Side-chain changes in a minibinder against a DUF86 protein

The target is a DUF86 domain-containing protein from Meiothermus.

Target sequence: MRHPTPPNPHLQKRVYLEQMQEAARRVLRYTAGMKLADFAADLRTQDAVRHNLHRLGTMAAAMHPSLREELPELDWRSILDLPDLVSHLHFGIQDEILWDLIRRTLPYWLVVLEEALEQSV

Starting binder sequence: MTYEELARKLSAHGLQMIHNVIQREYGRLAANAGAPGNREIMVVVQREIDLSEQILAEKAAEAAYRRATGEN

Structure prediction before any mutation:
């Protein structure tokens, strides 16, 4: 059985953090200037937001847990829930839940990601 | 997947985040309870609140049991 040399963990960590950062940036860019009513009426934007939030969670899940522990400032538990949340959230106030995540939570996660990636230069 | 199934699958942390939003939305609906349809929506949202509180309590009890018994 072949065992390739493991990739450099810090390079792997950076790739995943960059993918997470890009997903978060896309969600904020896509919803810029909207109000909740605009978001609730815009099915294309909702689909794009769900896709990028799902990607954010799957990139976090793909990182080895020890690498996540190197950035404890990030809310990994909530981020790791995202794929289940966005795939299965089809209940009456789903727009409000997604909107609250976008407006009250995601910007803080993005600040943490951006700072981590600057320090990895 | 039902709300209950999703709530059980999420971490306690993720479910708490959703619970906070649902409680805030209930308050908004209650402040405008006379609007058409709001009372019907409030019934659904109240059920979600009650279920989330139950499941959060269950997750907390399971965590306490695991600590007391040395399980992970």
């Amino acid at each position: 059985m072949r065992h390739p040399t493991p990739p450099n963990p810090h390079l792997q960590k950076r790739v995943y953090l960059e993918q997470m950062q890009e997903a978060a940036r896309r969600v904020l860019r896509y919803t810029a200037g909207m109000k909740l009513a605009d978001f609730a009426a815009d099915l294309r934007t909702q689909d794009a937001v769900r896709h990028n939030l799902h990607r954010l969670g799957t990139m976090a899940a793909a990182m080895h847990p020890s690498l996540r522990e190197e950035l404890p400032e990030l809310d990994w538990r909530s981020i790791l829930d995202l794929p289940d949340l966005v795939s299965h959230l089809h209940f009456g106030i789903q727009d409000e839940i997604l909107w609250d995540l976008i407006r009250r939570t995601l910007p803080y996660w993005l600040v943490v990601l951006e700072e981590a990636l600057e320090q990895s230069v | 997947m039902t709300y209950e199934e999703l709530a059980r699958k999420l971490s306690a942390h993720g479910l708490q985040m959703i619970h906070n939003v649902i409680q805030r939305e209930y308050g908004r609906l209650a402040a405008n309870a006379g609007a058409p349809g709001n009372r019907e929506i409030m019934v659904v949202v109240q059920r979600e609140i009650d279920l989330s509180e139950q499941i959060l309590a269950e997750k907390a009890a399971e965590a306490a049991y695991r600590r007391a018994t040395g399980e992970n």

All structures and effects on binding described here are computed predictions rather than measurements.

The first mutant changes binder leucine 6 to phenylalanine and leucine 10 to valine. Leu6, in the first helix, rests against target Asp84 and His88, while Leu10, in the following loop, meets target Asp81. The pair is predicted to impair binding, so the starting sequence remains the working design. No reliable bound arrangement emerges. A bulky ring or a shorter, branched side chain may fit poorly, but their effects cannot be separated.

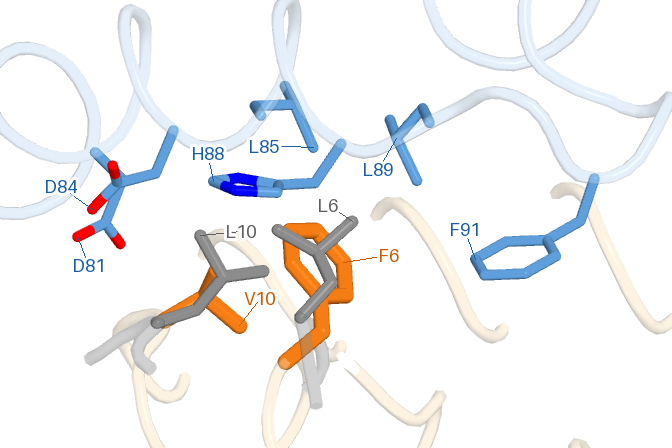
Leucine 6 to phenylalanine and leucine 10 to valine, with old side chains gray, new ones orange, and target residues including Asp81, Asp84 and His88 blue. Each close-up shows one of several predicted models, with close polar atoms joined by dashes; the text counts only contacts that most of the models share.

Next, isoleucine 41 changes to arginine in the binder's third helix, where Ile41 has no consistent target contact. This is predicted to boost binding greatly, and the mutant becomes the working design. Arg41 only grazes target Phe91, which hardly explains so large a gain. The benefit may be indirect: binder Leu10 now reaches target Leu85, binder Ile18 meets target Leu89, and binder Arg24 forms a salt bridge with target Glu96.

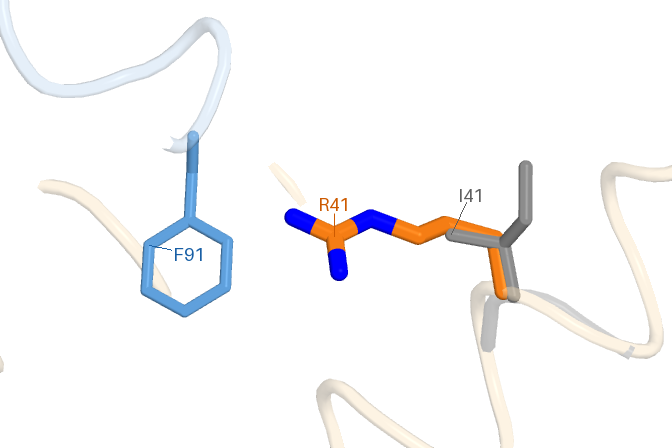
Isoleucine 41 to arginine near target Phe91, with the old binder laid onto the new pose.

In the binder's second helix, Arg24 pairs with target Glu96 and Asp100. Changing arginine 24 to histidine is predicted to be very damaging, and arginine stays. His24 makes no lasting contact with the target. Shorter and mostly uncharged at neutral pH, histidine probably lacks both the reach and the charge that these acidic residues favor.

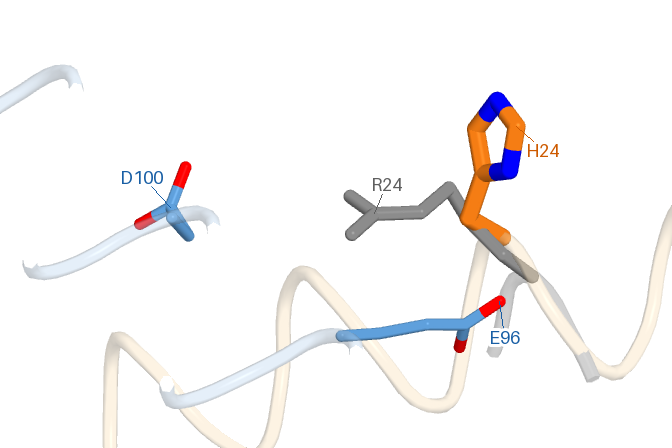
Arginine 24 to histidine, with target Glu96 and Asp100.

Another mutant changes leucine 6 to histidine and serine 11 to lysine. Binder Leu6 touches target Asp84, His88 and Leu89. Binder Ser11, in the loop, lies against target Arg77 and hydrogen-bonds to target Asp81 through both side chain and backbone. The predicted effect is strongly negative, and neither change is kept. The binder cannot be placed with confidence, perhaps because histidine weakens the packing or lysine brings positive charge close to target Arg77.

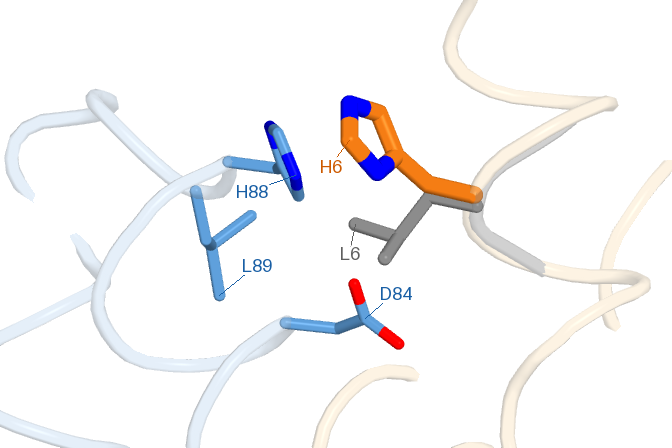
Leucine 6 to histidine, laid onto the earlier pose beside target Asp84, His88 and Leu89.

Isoleucine 18 to valine comes with glutamate 48 to histidine. From the binder's second helix, Ile18 contacts target Leu85, Leu89 and Ile97; from its third, Glu48 brushes target Phe91. Together the changes are predicted to diminish binding and are set aside. His48 settles against target Phe91, but Val18 retains only target Ile97, suggesting that valine is too short to span this hydrophobic patch. Binder Arg24 and Arg28 also lose their salt bridges to target Glu96.

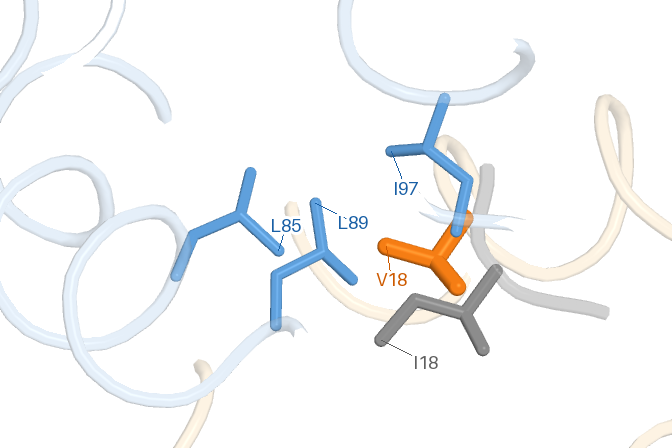
Isoleucine 18 to valine, with target Leu85, Leu89 and Ile97.

The next changes are valine 21 to alanine and arginine 41 to glutamate. Binder Val21 sits against target Ile93, Glu96 and Ile97, while binder Arg41 just reaches target Phe91. This combination is predicted to be harmful, leaving the working design unchanged. Ala21 keeps the target isoleucines but loses Glu96, Glu41 has no stable partner, and binder Arg24 parts from target Asp100. Reduced packing, added negative charge facing an acidic surface, or both could be responsible.

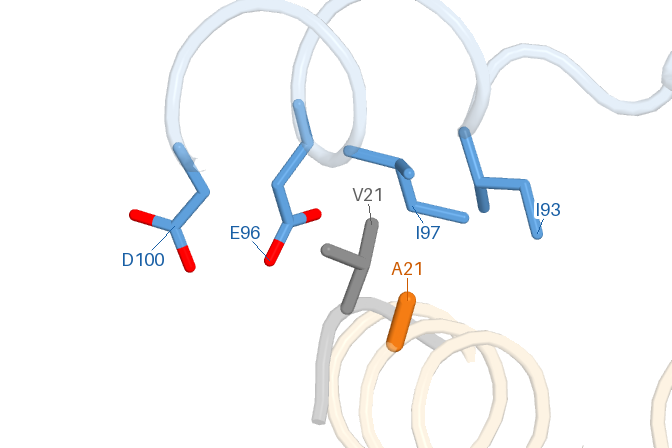
Valine 21 to alanine, with target Ile93, Glu96, Ile97 and Asp100.

Within the binder's second helix, glycine 14 changes to asparagine and methionine 17 to isoleucine. The Gly14 backbone hydrogen-bonds to target Asp81, and Met17 touches target Leu101. The pair is predicted to improve binding, and both enter the working design. Asn14 hydrogen-bonds to target Asp81 and the backbone of target Ser78, while Ile17 contacts target Ile97 as well as Leu101. Binder Ser11 and His13 gain hydrogen bonds to target Ser78 and Thr105, respectively. Both the polar network and the broader packing plausibly contribute.

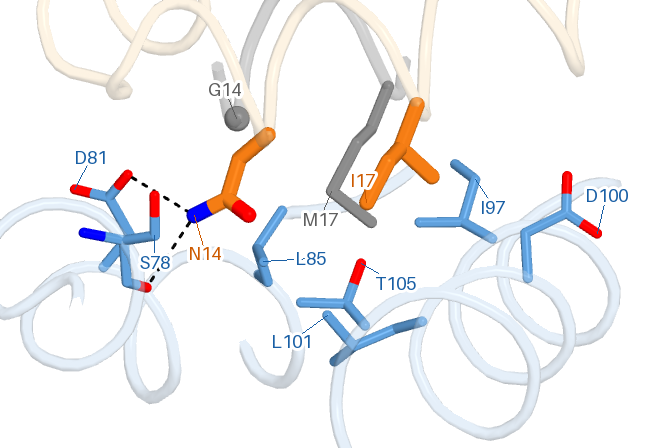
Glycine 14 to asparagine and methionine 17 to isoleucine, with target Ser78, Asp81, Ile97 and Leu101.

Serine 11 to threonine is then paired with asparagine 14 to threonine. Both existing binder residues hydrogen-bond to target Ser78 and Asp81. The changes are predicted to impair binding severely and are dropped. Thr11 preserves serine's hydrogen bonds, while Thr14 contacts target Asp81 and Leu85 but loses Ser78. So much survives that the contacts explain the size of the penalty poorly, although branching next to the backbone may strain this turn into the helix.

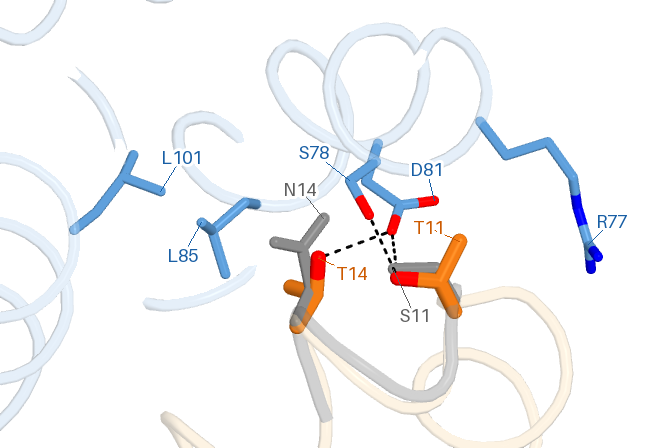
Serine 11 and asparagine 14 each changed to threonine, with target Arg77, Ser78, Asp81 and Leu85.

Binder Leu10 lies against target Asp81 and Leu85. Changing leucine 10 to lysine is predicted to be highly damaging, so leucine is retained. The mutant has no dependable bound pose. Although lysine could in principle pair with aspartate, this position probably needs a nonpolar side chain, since burying a charge carries a steep cost.

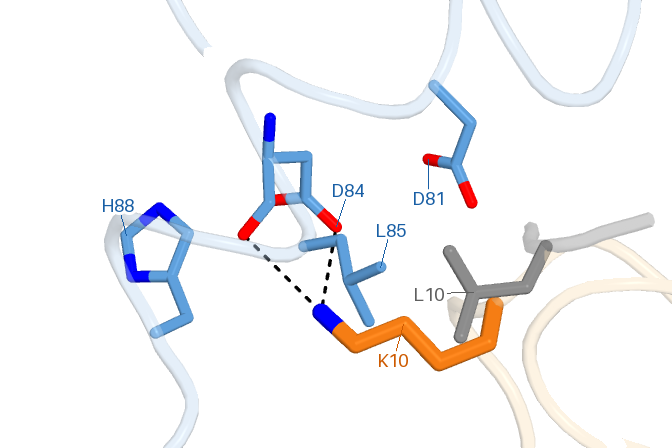
Leucine 10 to lysine, with target Asp81, Asp84, Leu85 and His88.

In the same binder loop, leucine 10 changes to phenylalanine and serine 11 to aspartate. Leu10 touches target Asp81 and Leu85, and Ser11 engages target Arg77, Ser78 and Asp81. The predicted effect is sharply negative, and the working design stands. Phe10 adds contact with target Asp84, and Asp11 forms a salt bridge with target Arg77. However, Asp11 also approaches target Asp75 and loses the side-chain hydrogen bond to target Asp81. Charge repulsion or the ring's bulk may outweigh the added contacts.

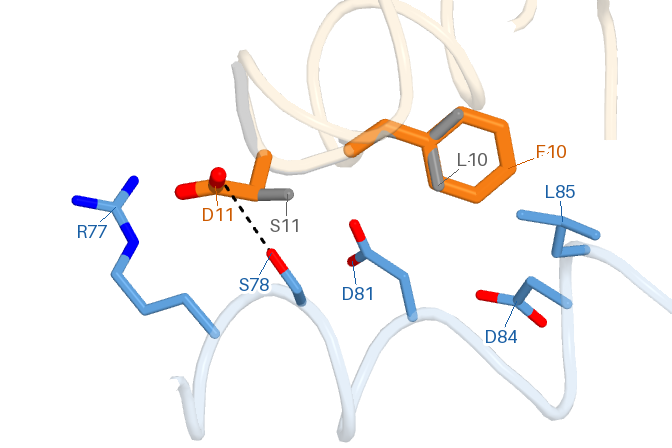
Leucine 10 to phenylalanine and serine 11 to aspartate, with target Arg77, Asp81, Asp84 and Leu85.

Lysine 9 to arginine accompanies asparagine 14 to aspartate. Lys9, in the binder's first helix, forms a salt bridge with target Asp84, while binder Asn14 links target Ser78 and Asp81. This pair is predicted to diminish binding greatly and is not carried forward. The placement of the binder becomes uncertain. Aspartate is the likelier cause on chemical grounds, because it replaces a hydrogen-bond donor with a negative charge beside target Asp81.

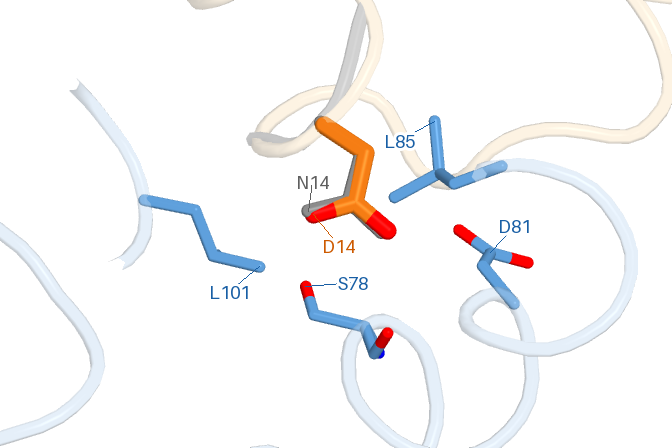
Asparagine 14 to aspartate, laid onto the earlier pose near target Ser78 and Asp81.

The following mutant changes leucine 10 to methionine and isoleucine 22 to leucine. Binder Leu10 meets target Asp81 and Leu85, and Ile22, in the binder's second helix, meets target Ile93. The combination is predicted to be advantageous and becomes the working design. Both new residues keep the same partners. Binder Leu6 regains target Asp84, while binder Met1 leaves target His88 and binder Ser11 loses its side-chain bond to target Asp81. These shifts offer no clear explanation for the gain.

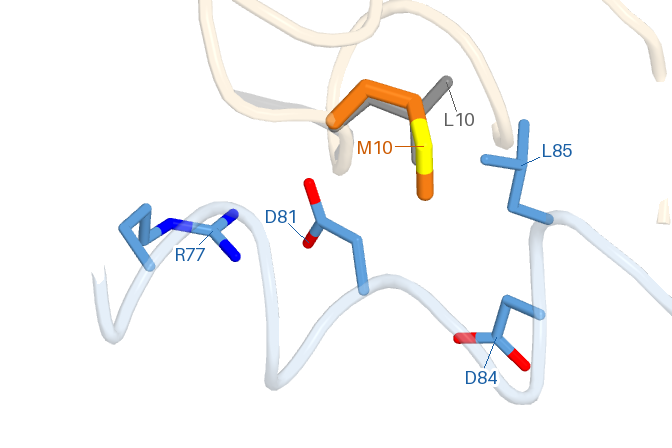
Leucine 10 to methionine, with target Arg77, Asp81, Asp84 and Leu85.

Next come lysine 9 to glutamate and isoleucine 18 to threonine. Binder Lys9 pairs with target Asp84 and makes a backbone hydrogen bond to target Arg77; binder Ile18 covers target Leu85 and Ile97. These changes are predicted to be very harmful, and both are discarded. Glu9 has no persistent contact, and Thr18 only skims target Ile97. The charge reversal probably turns attraction into repulsion, while small, polar threonine covers the hydrophobic patch poorly.

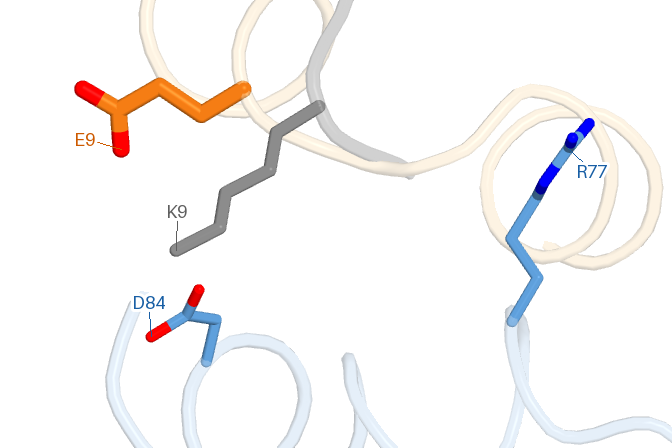
Lysine 9 to glutamate, with target Arg77 and Asp84.

Back in the binder loop, methionine 10 changes to glutamate and serine 11 to phenylalanine. Met10 rests on target Asp81 and Leu85, and Ser11 nestles among target Arg77, Ser78 and Asp81. The pair is predicted to impair binding heavily, so the loop stays as it is. No convincing complex results. Glutamate may be repelled by target Asp81, and phenylalanine is probably too large for serine's space.

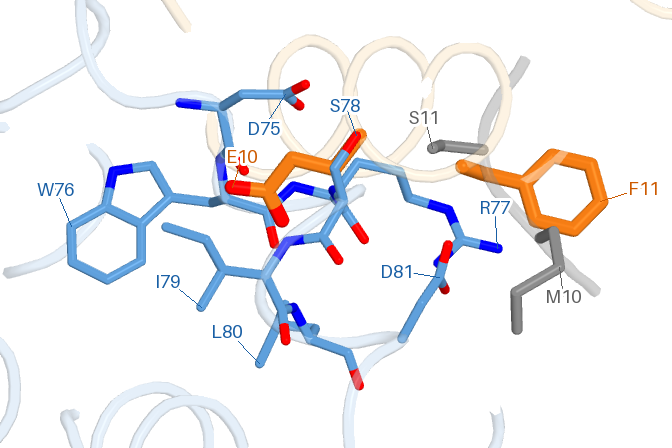
Methionine 10 to glutamate and serine 11 to phenylalanine, laid onto the earlier pose beside target Asp75 through Asp81.

Another mutant combines lysine 9 to arginine with methionine 10 to leucine. Binder Lys9 contacts target Arg77 and Asp84, and binder Met10 contacts target Asp81 and Leu85. The changes are predicted to be tolerated, with about the same binding, and the working design is kept. Arg9 preserves the salt bridge and backbone hydrogen bond. Leu10 touches only target Asp81, to which binder Ser11 regains its side-chain bond. Conserving charge at one position and hydrophobicity at the other appears sufficient.

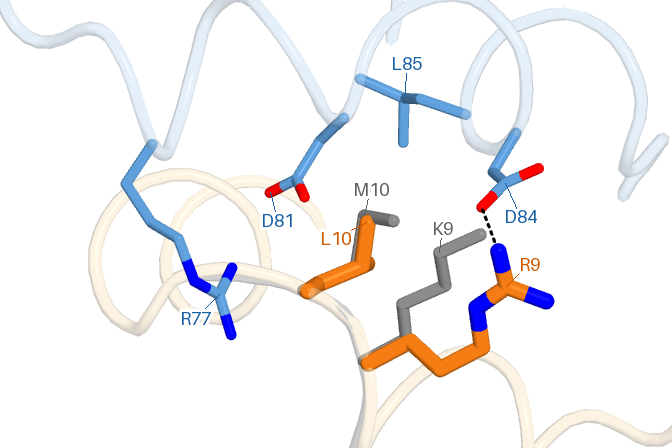
Lysine 9 to arginine and methionine 10 to leucine, with target Arg77, Asp81, Asp84 and Leu85.

In the binder's first helix, tyrosine 3 changes to glycine and leucine 6 to asparagine. Tyr3 leans on target His90, and Leu6 on target Asp84 and His88. Here the predicted effect is strongly negative, and neither change is adopted. Gly3 loses contact, Asn6 scarcely reaches target His88, and binder Met10 loses its packing. Although binder Thr2 now meets target His88 and Leu89, the larger side chains seem necessary to seat this helix and its loop.

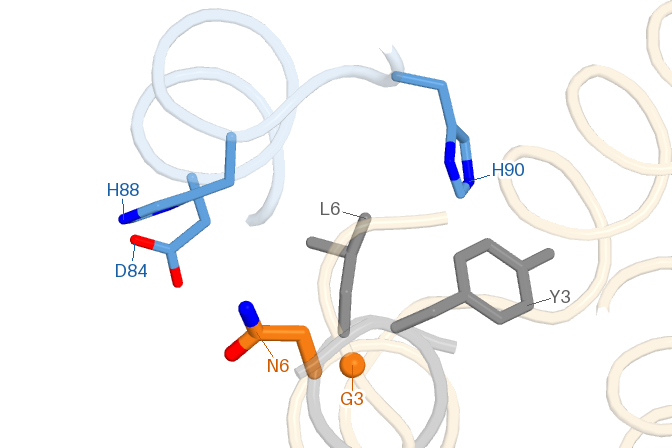
Tyrosine 3 to glycine and leucine 6 to asparagine, with target Asp84, His88 and His90.

Lysine 9 to arginine now appears with alanine 63 to aspartate. Binder Lys9 engages target Arg77 and Asp84, whereas Ala63, in the binder's third helix, has no regular target contact. The pair is predicted to be harmless but brings no clear gain, so it is not retained. Arg9 keeps the salt bridge while losing the backbone bond to target Arg77, and Asp63 stays off the interface. Either positive side chain apparently serves at position 9.

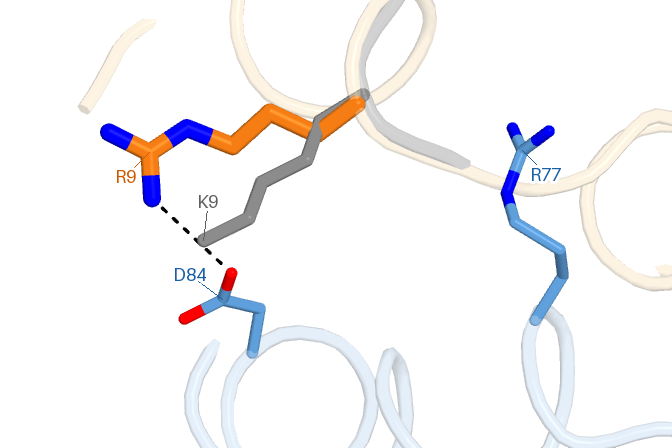
Lysine 9 to arginine, with target Arg77 and Asp84.

Leucine 6 to serine is combined with isoleucine 17 to leucine. Binder Leu6 touches target Asp84 and His88, and binder Ile17 spans target Ile97 and Leu101. The changes are predicted to diminish binding and are left out. Ser6 makes only glancing contact with target His88, and Leu17 exchanges target Ile97 for Asp100. Binder Lys9 and Met10 lose packing, as in the Asn6 mutant, suggesting that Leu6 supports its neighbors, though Leu17 may share the cost.

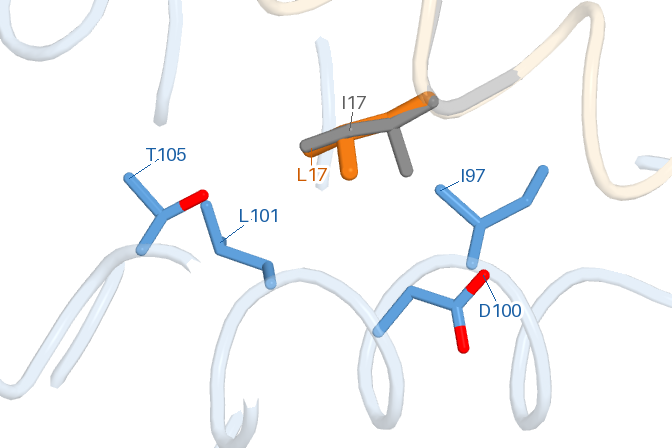
Isoleucine 17 to leucine, with target Ile97, Asp100, Leu101 and Thr105.

The best design overall carries leucine 10 to methionine, glycine 14 to asparagine, methionine 17 to isoleucine, isoleucine 22 to leucine and isoleucine 41 to arginine. It is predicted to bind far better than the starting sequence, and its interface is modelled with confidence.

Final binder sequence: MTYEELARKMSAHNLQIIHNVLQREYGRLAANAGAPGNRERMVVVQREIDLSEQILAEKAAEAAYRRATGEN

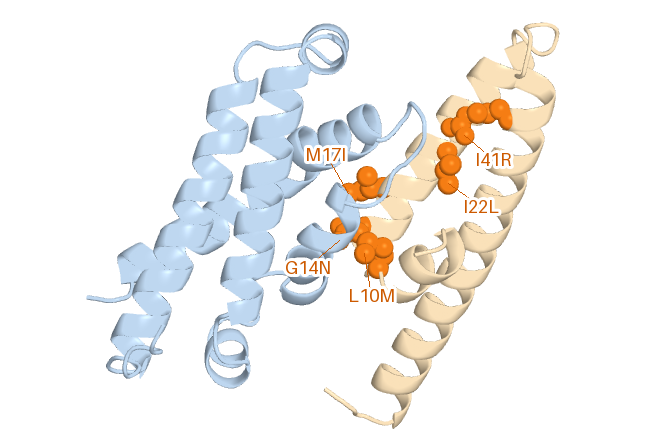
The whole final complex, with the target pale blue, the binder pale orange and side chains that differ from the start as orange spheres.

The predictions favor a binder that covers the target's hydrophobic residues Leu85, Ile93, Ile97 and Leu101 with well-fitted nonpolar side chains: methionine or leucine at position 10, together with Ile17, Ile18, Val21 and Leu22. Binder Tyr3 and Leu6 extend this packing to target His90 and His88. Around target Ser78 and Asp81, the preference is for compact, neutral hydrogen-bonding residues, namely binder Ser11 and Asn14.

The predictions also favor positive charge at particular binder positions: lysine or arginine at 9 for target Asp84, and Arg24 for target Glu96 and Asp100, supported by binder Arg28. Binder Arg41 gives a large predicted gain on its own, and in the final design it rests on target Phe91 and hydrogen-bonds to its backbone.

The clearest things to avoid are lysine at binder position 10 and histidine at 24, each tested alone. Paired changes also argue against acidic residues at 9, 10, 11, 14 and 41, larger or branched replacements for Ser11, threonine at 14, smaller side chains at 18 and 21, and polar or aromatic replacements for Leu6.